The target was the signal recognition particle 19 kDa protein from Candidatus Methanomethylicaceae.

Target sequence: MKLGKREGQFIVWPQYIDSSKSRSRGRMIPKEKAVDSPTAEEILEACKELSCAAQIESDKKFPSAWWERTGRVLVSRKGNAKKGELLIRISGLISRRRSLKKKL

Starting minibinder sequence: HNELRRLRRELNRALRILIRRAKRGRRESRRGRGLYTSAIRTGEKLLAARDLSYEEKLSRFRNLADLVFSIEEVFQ

Computed backbone of the complex, before any changes:
Amino acid sequence: MKLGKREGQFIVWPQYIDSSKSRSRGRMIPKEKAVDSPTAEEILEACKELSCAAQIESDKKFPSAWWERTGRVLVSRKGNAKKGELLIRISGLISRRRSLKKKL
Amino acid sequence: HNELRRLRRELNRALRILIRRAKRGRRESRRGRGLYTSAIRTGEKLLAARDLSYEEKLSRFRNLADLVFSIEEVFQ
Repeated sequence: MKLGKREGQFIVWPQYIDSSKSRSRGRMIPKEKAVDSPTAEEILEACKELSCAAQIESDKKFPSAWWERTGRVLVSRKGNAKKGELLIRISGLISRRRSLKKKL
Repeated sequence: HNELRRLRRELNRALRILIRRAKRGRRESRRGRGLYTSAIRTGEKLLAARDLSYEEKLSRFRNLADLVFSIEEVFQ
């Protein structure tokens, strides 16, 4: 059986870095490092800052929470960076961007 | 008719293998336990589904596989 694994790419669901989600609901990083209700667009912008090619797939649904309709982001992996570390970086950039917008 | 039936059997076999893999991962990872449990339950429901086309079941299987592999990458 052949899984359609994406060479050099991986999927980031907003649930992975959402501080409002429990681990069983999809969060993959510590709650204190996550961000509340991130959007696929915010993830895309964070990936651009990391110089990672990325695209939104808005019609895709998270396997255990299909009703949430968050979409997902297909990200080209940069080097051999671990997924958990990349997720934390993305979350931190979203938090920084939100903080900057609040000051403006 | 035989080709679609064969494809469904192969998909179900792959799904059972994926579920078994997630169960093994859950046993080996305390921090990933909740995520693995959710993936296992989703897989078992998908395996038991009677009203899905082959294409829809395959699509859901691929998304579930990506989730299981992501849990492994983060917590294993």

Every structure and every effect on binding described here was computed, not measured.

The first variant combined Ser38→Thr in the binder's second helix with Asn63→Arg in its third, and it ranked worse than the starting design. Ser38 had donated or accepted hydrogen bonds at the target's Ser64 and the backbone of its Ser24, while Asn63 had hydrogen-bonded to target Arg72. The variant could not be placed reliably, but an arginine facing another arginine may have been repelled.

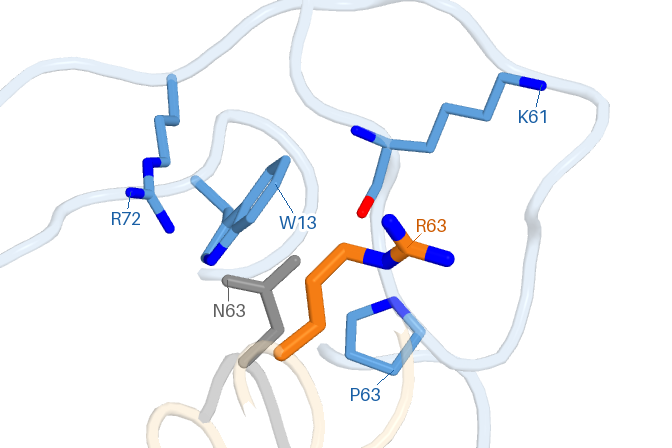
Asn63→Arg near target Trp13, Lys61, Pro63 and Arg72, with the old side chain gray, the new one orange and the target blue. Here and below, any dashes link polar atoms that lie close in one sampled model; the text follows the consensus of the predictions, so the two can differ.

Ala65→Ile with Phe75→Tyr, both in the third helix, underperformed in silico. Ala65 had only grazed target Leu3, whereas Phe75 had rested against target Arg23 and Met28. Both changes added bulk, but the binding mode became too uncertain to show whether either caused crowding.

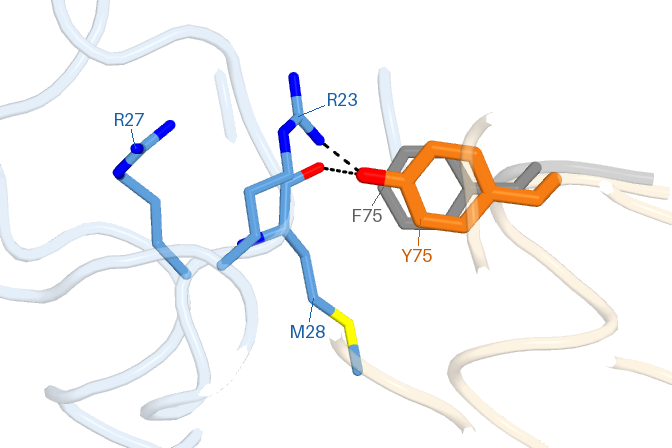
Phe75→Tyr near target Arg23, Arg27 and Met28.

Val74→Gln was predicted to be harmful. The valine had nestled against the target's Met28, Lys83 and Gly84. No dependable complex emerged with glutamine, whose longer, polar side chain probably suited this spot less well than a compact hydrocarbon.

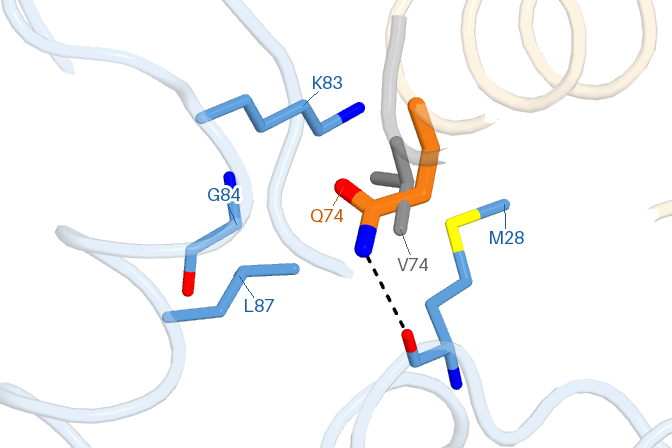
Val74→Gln near target Met28, Lys83, Gly84 and Leu87.

Pairing Gly32→Ala with Gly34→Arg in the second helix produced a design that ranked worse and docked ambiguously. Gly32 had made no lasting contact and Gly34 had merely brushed target Ser24, so the contacts offered no explanation.

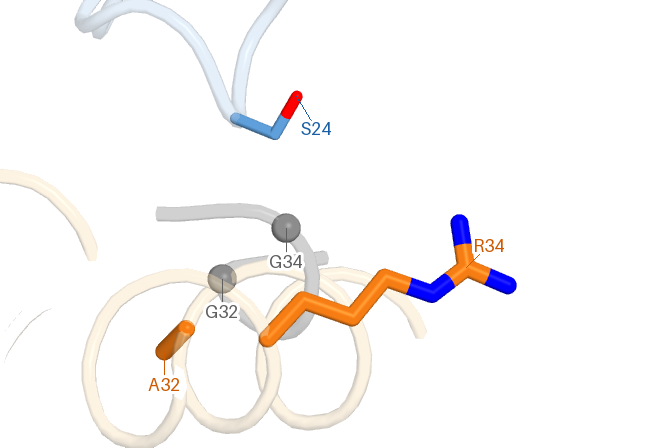
Gly34→Arg and Gly32→Ala, with target Ser24.

Leu67→Tyr with Ser70→Asp, in the third helix, outperformed the starting design by a wide margin in silico. Tyr67 kept the leucine's contacts with target Tyr16, Phe62 and Pro63 and also reached Met28. Asp70 gave up the serine's contact with Met28, retained the hydrogen bond to Tyr16, and replaced a hydrogen bond to target Lys83 with a salt bridge. Fuller coverage of a hydrophobic patch and a matched charge could both have helped, although their shares could not be separated. This variant became the parent.

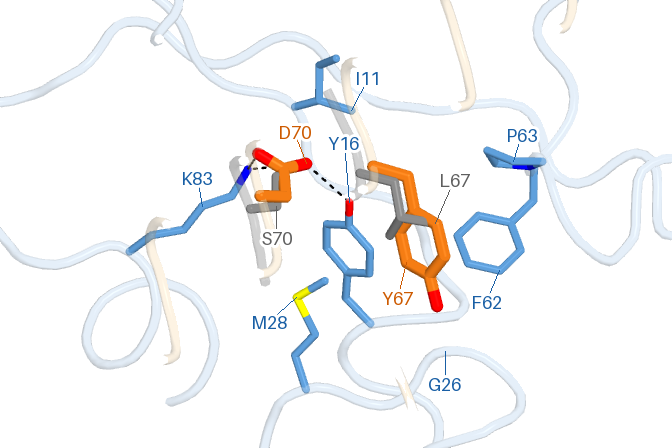
Ser70→Asp and Leu67→Tyr near target Tyr16, Met28, Phe62, Pro63 and Lys83.

Asp70→Asn together with Phe75→Asn was predicted to be strongly deleterious, and the model gave no trustworthy arrangement. The first change removed the charge that had paired with target Lys83, and the second removed the ring that had covered target Arg23 and Met28. Either loss could have been costly.

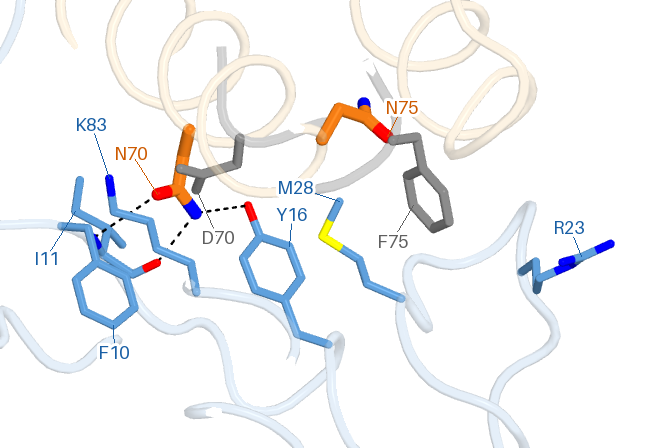
Asp70→Asn and Phe75→Asn near target Tyr16, Arg23, Met28 and Lys83.

The variant carrying Leu35→Phe and Tyr67→Ile ranked far worse. Leu35, in the second helix, had fitted against the target's Arg23, Gly26 and Met28, and Tyr67 had spanned the neighboring hydrophobic patch. The new complex was poorly defined, but a bulkier residue at 35 and a shorter, branched one at 67 may have spoiled the fit around Met28.

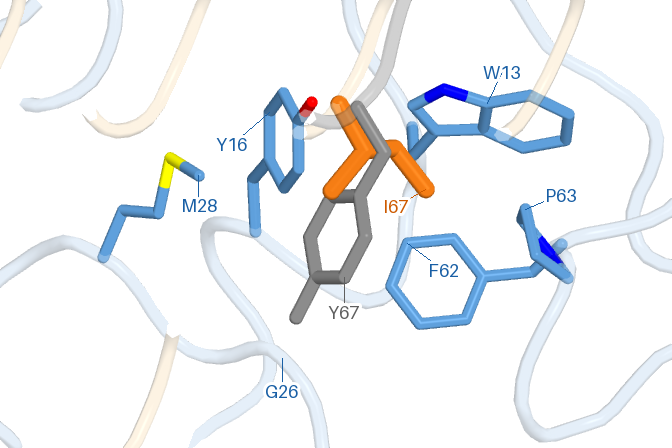
Tyr67→Ile near target Tyr16, Met28, Phe62 and Pro63.

Leu64→Phe with Glu73→Ser, both in the third helix, underperformed the parent in silico. Leu64 had leaned on target Pro63, which the larger phenylalanine scarcely reached. Ser73 lost the glutamate's salt bridge to target Arg77 and most of its contact with Lys83. Binder Phe69 also slipped off target Leu3.

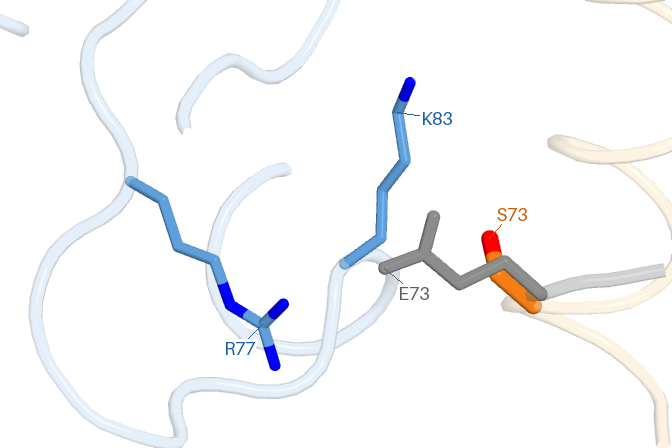
Glu73→Ser near target Arg77 and Lys83.

Leu64→Gln plus Phe75→Trp was predicted to be very harmful, and left the binder's position unresolved. A polar amide may have been a poor partner for target Pro63, or the indole too large for the site beside target Arg23 and Met28.

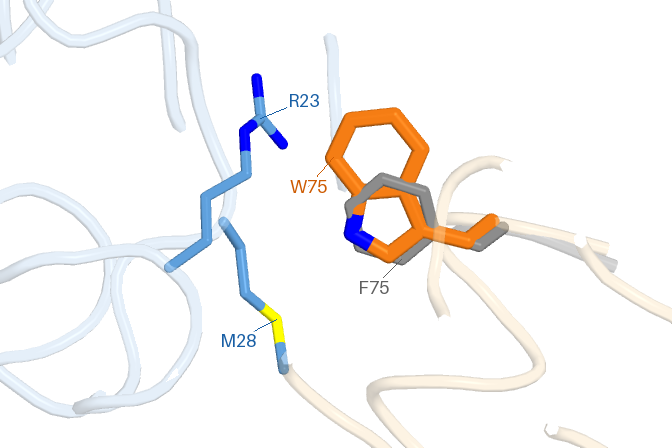
Phe75→Trp near target Arg23 and Met28.

On its own, Phe75→Leu ranked worse. Leucine held no stable contact with the target, whereas the phenyl ring had lain against Arg23 and Met28. Hydrophobicity alone was apparently insufficient, and the ring's reach and shape seemed to matter.

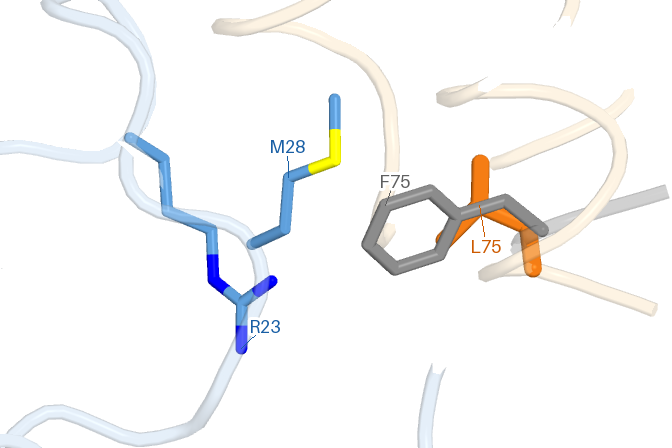
Phe75→Leu near target Arg23 and Met28.

Asn63→Ser was predicted to be beneficial. In the parent, the asparagine had hydrogen-bonded to target Arg72 and the backbone of Lys61. Serine relinquished these bonds and settled against target Trp13 and Pro63, which suggested that a close fit by a small residue was worth more here than the polar contacts. The variant replaced the parent.

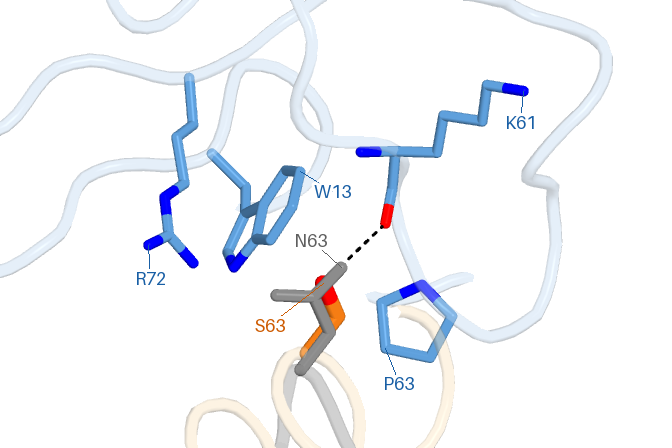
Asn63→Ser near target Trp13, Lys61, Pro63 and Arg72.

Arg60→Asp with Leu64→Phe underperformed badly in silico. Arg60, in the third helix, had lain against target Trp66, and Leu64 against target Pro63. Neither replacement kept hold of the target, and binder Ser63 also lost its packing. Modest gains along the second helix evidently did not compensate.

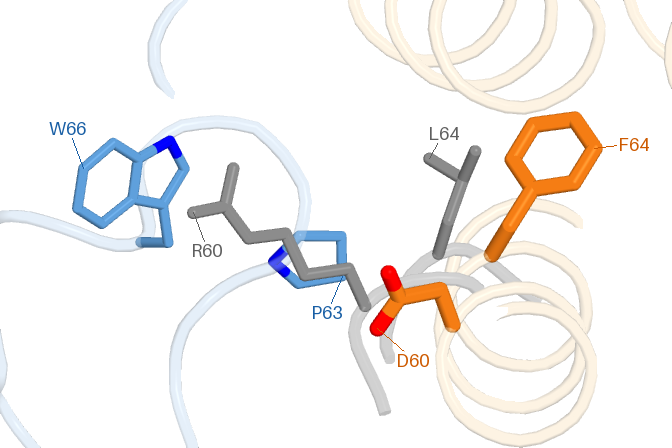
Leu64→Phe and Arg60→Asp near target Pro63 and Trp66.

Shortening two side chains, with Leu64→Ala and Glu73→Asp, gave a variant that ranked far worse. Alanine hardly reached target Pro63, and Asp73 exchanged packing on target Lys83 for a salt bridge to Lys5. Binder Arg60 and Ser63 also parted from target Trp66 and Trp13, respectively. The new ion pair seemed a poor return for the lost packing.

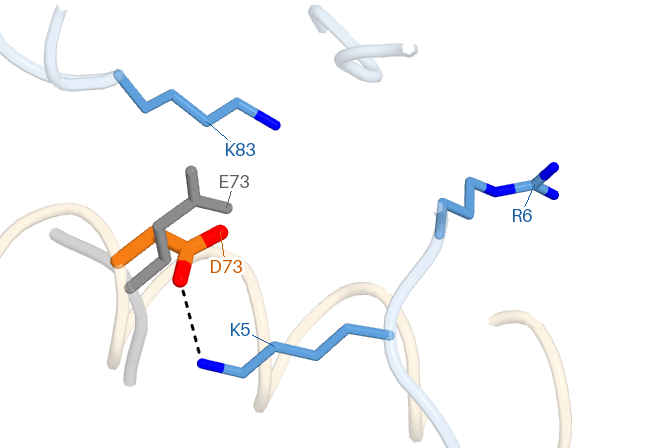
Glu73→Asp near target Lys5, Arg6 and Lys83.

Arg60→Trp was predicted to be deleterious. The indole kept the contact with target Trp66 and added Lys61 and Pro63, but binder Ser63 came away from target Trp13 and Pro63, and binder Thr42 from target Ser64. The large ring may have won its contacts by displacing other parts of the interface.

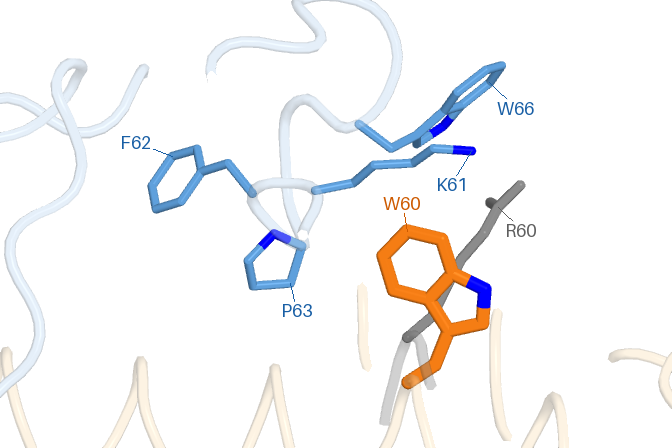
Arg60→Trp near target Lys61, Phe62, Pro63 and Trp66.

Gly34→Arg, now with Arg62→Gln in the third helix, outperformed the parent in silico. Arg34 lay along target Arg23 and Ser24, which glycine had only skimmed, while position 62 stayed clear of the target before and after. Binder Glu56 gained a salt bridge to target Lys61, and Phe75 lost touch with Arg23. The added packing may have helped, but Arg34 had fared poorly alongside Ala32, so it could not be credited alone. Both changes passed into the new parent.

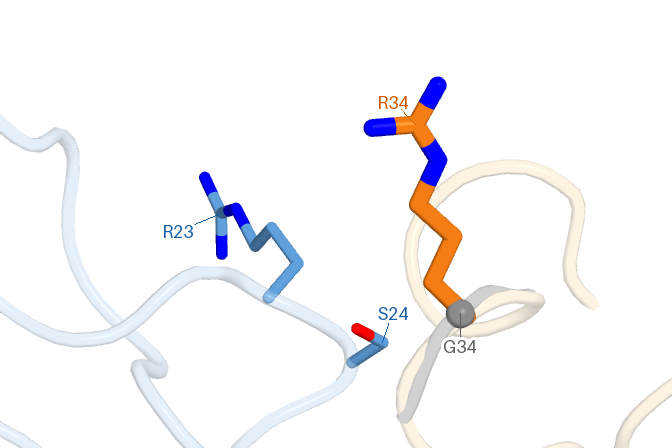
Gly34→Arg near target Arg23 and Ser24.

Arg60→Phe with Glu73→Lys ranked far worse. Phe60 still touched target Trp66, and Lys73 still touched target Lys83, but the parent's salt bridges from Glu73 to target Lys5 and Arg77 disappeared, as did the one from Glu56. A positive charge among these basic residues was a plausible liability, though the phenylalanine may also have contributed.

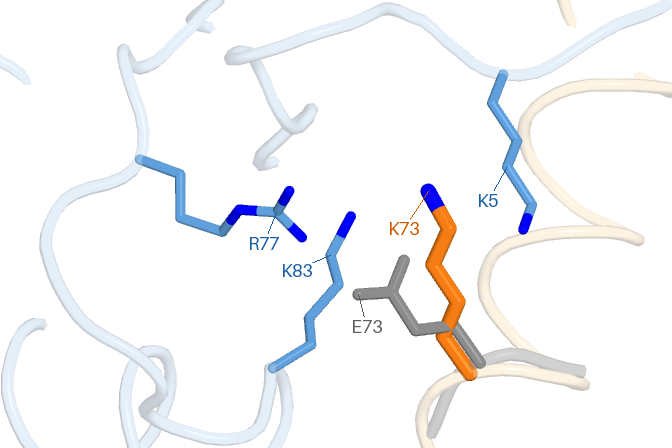
Glu73→Lys near target Lys5, Arg77 and Lys83.

Arg34→Glu with Glu73→Gln was predicted to be neutral, and the parent was kept. Glu34 covered target Arg23 and Ser24 as arginine had, while Gln73 lost the salt bridges and only brushed target Lys5, Phe10 and Lys83. Either both positions tolerated a different charge, or a gain from placing an acid beside Arg23 offset a loss at 73.

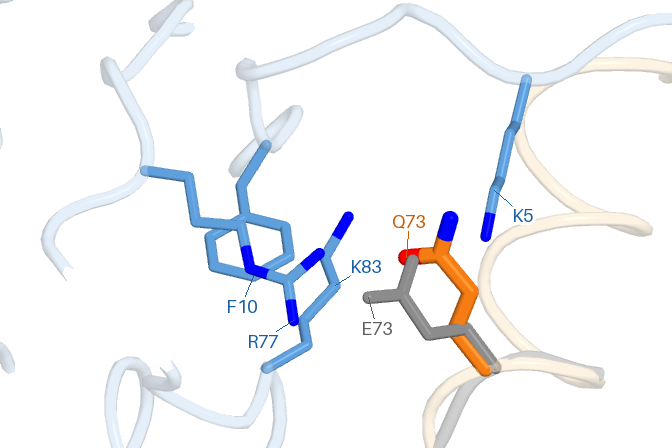
Glu73→Gln near target Lys5, Phe10, Arg77 and Lys83.

The best design therefore carried Gly34→Arg, Arg62→Gln, Asn63→Ser, Leu67→Tyr and Ser70→Asp. It ranked far better than the starting design, and its interface was predicted with confidence.

Final sequence: HNELRRLRRELNRALRILIRRAKRGRRESRRGRRLYTSAIRTGEKLLAARDLSYEEKLSRFQSLADYVFDIEEVFQ

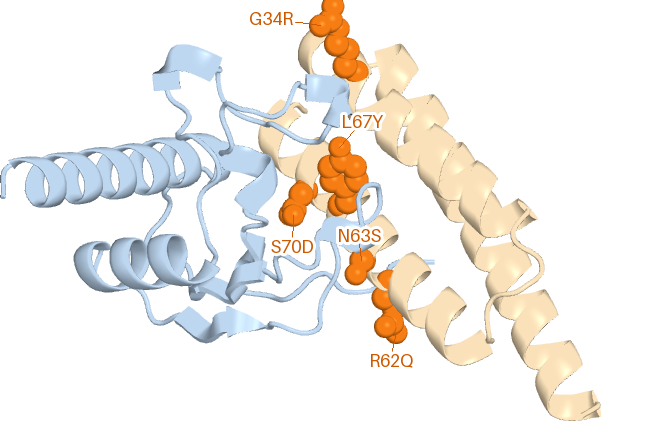
The final complex, with the target pale blue, the binder pale orange and the side chains that differ from the start as orange spheres.

The predictions favored a binder whose third helix covered the target's Tyr16, Met28, Phe62 and Pro63 and offered acids to the basic residues nearby. The largest gain came from tyrosine at 67 together with aspartate at 70, which paired with target Lys83. Single changes supported a small serine at 63, compact valine at 74, phenylalanine at 75, and arginine over tryptophan at 60. Evidence from paired changes was less direct, but favored leucine at 35 and 64, glutamate at 73, and a long side chain of either charge at 34 against target Arg23 and Ser24.

The predictions argued against a polar replacement for Val74 and against every substitute tried for Leu64 or Phe75. Variants with a shorter or positively charged residue at 73 also fared poorly, as did added bulk that made contacts of its own while loosening those around it.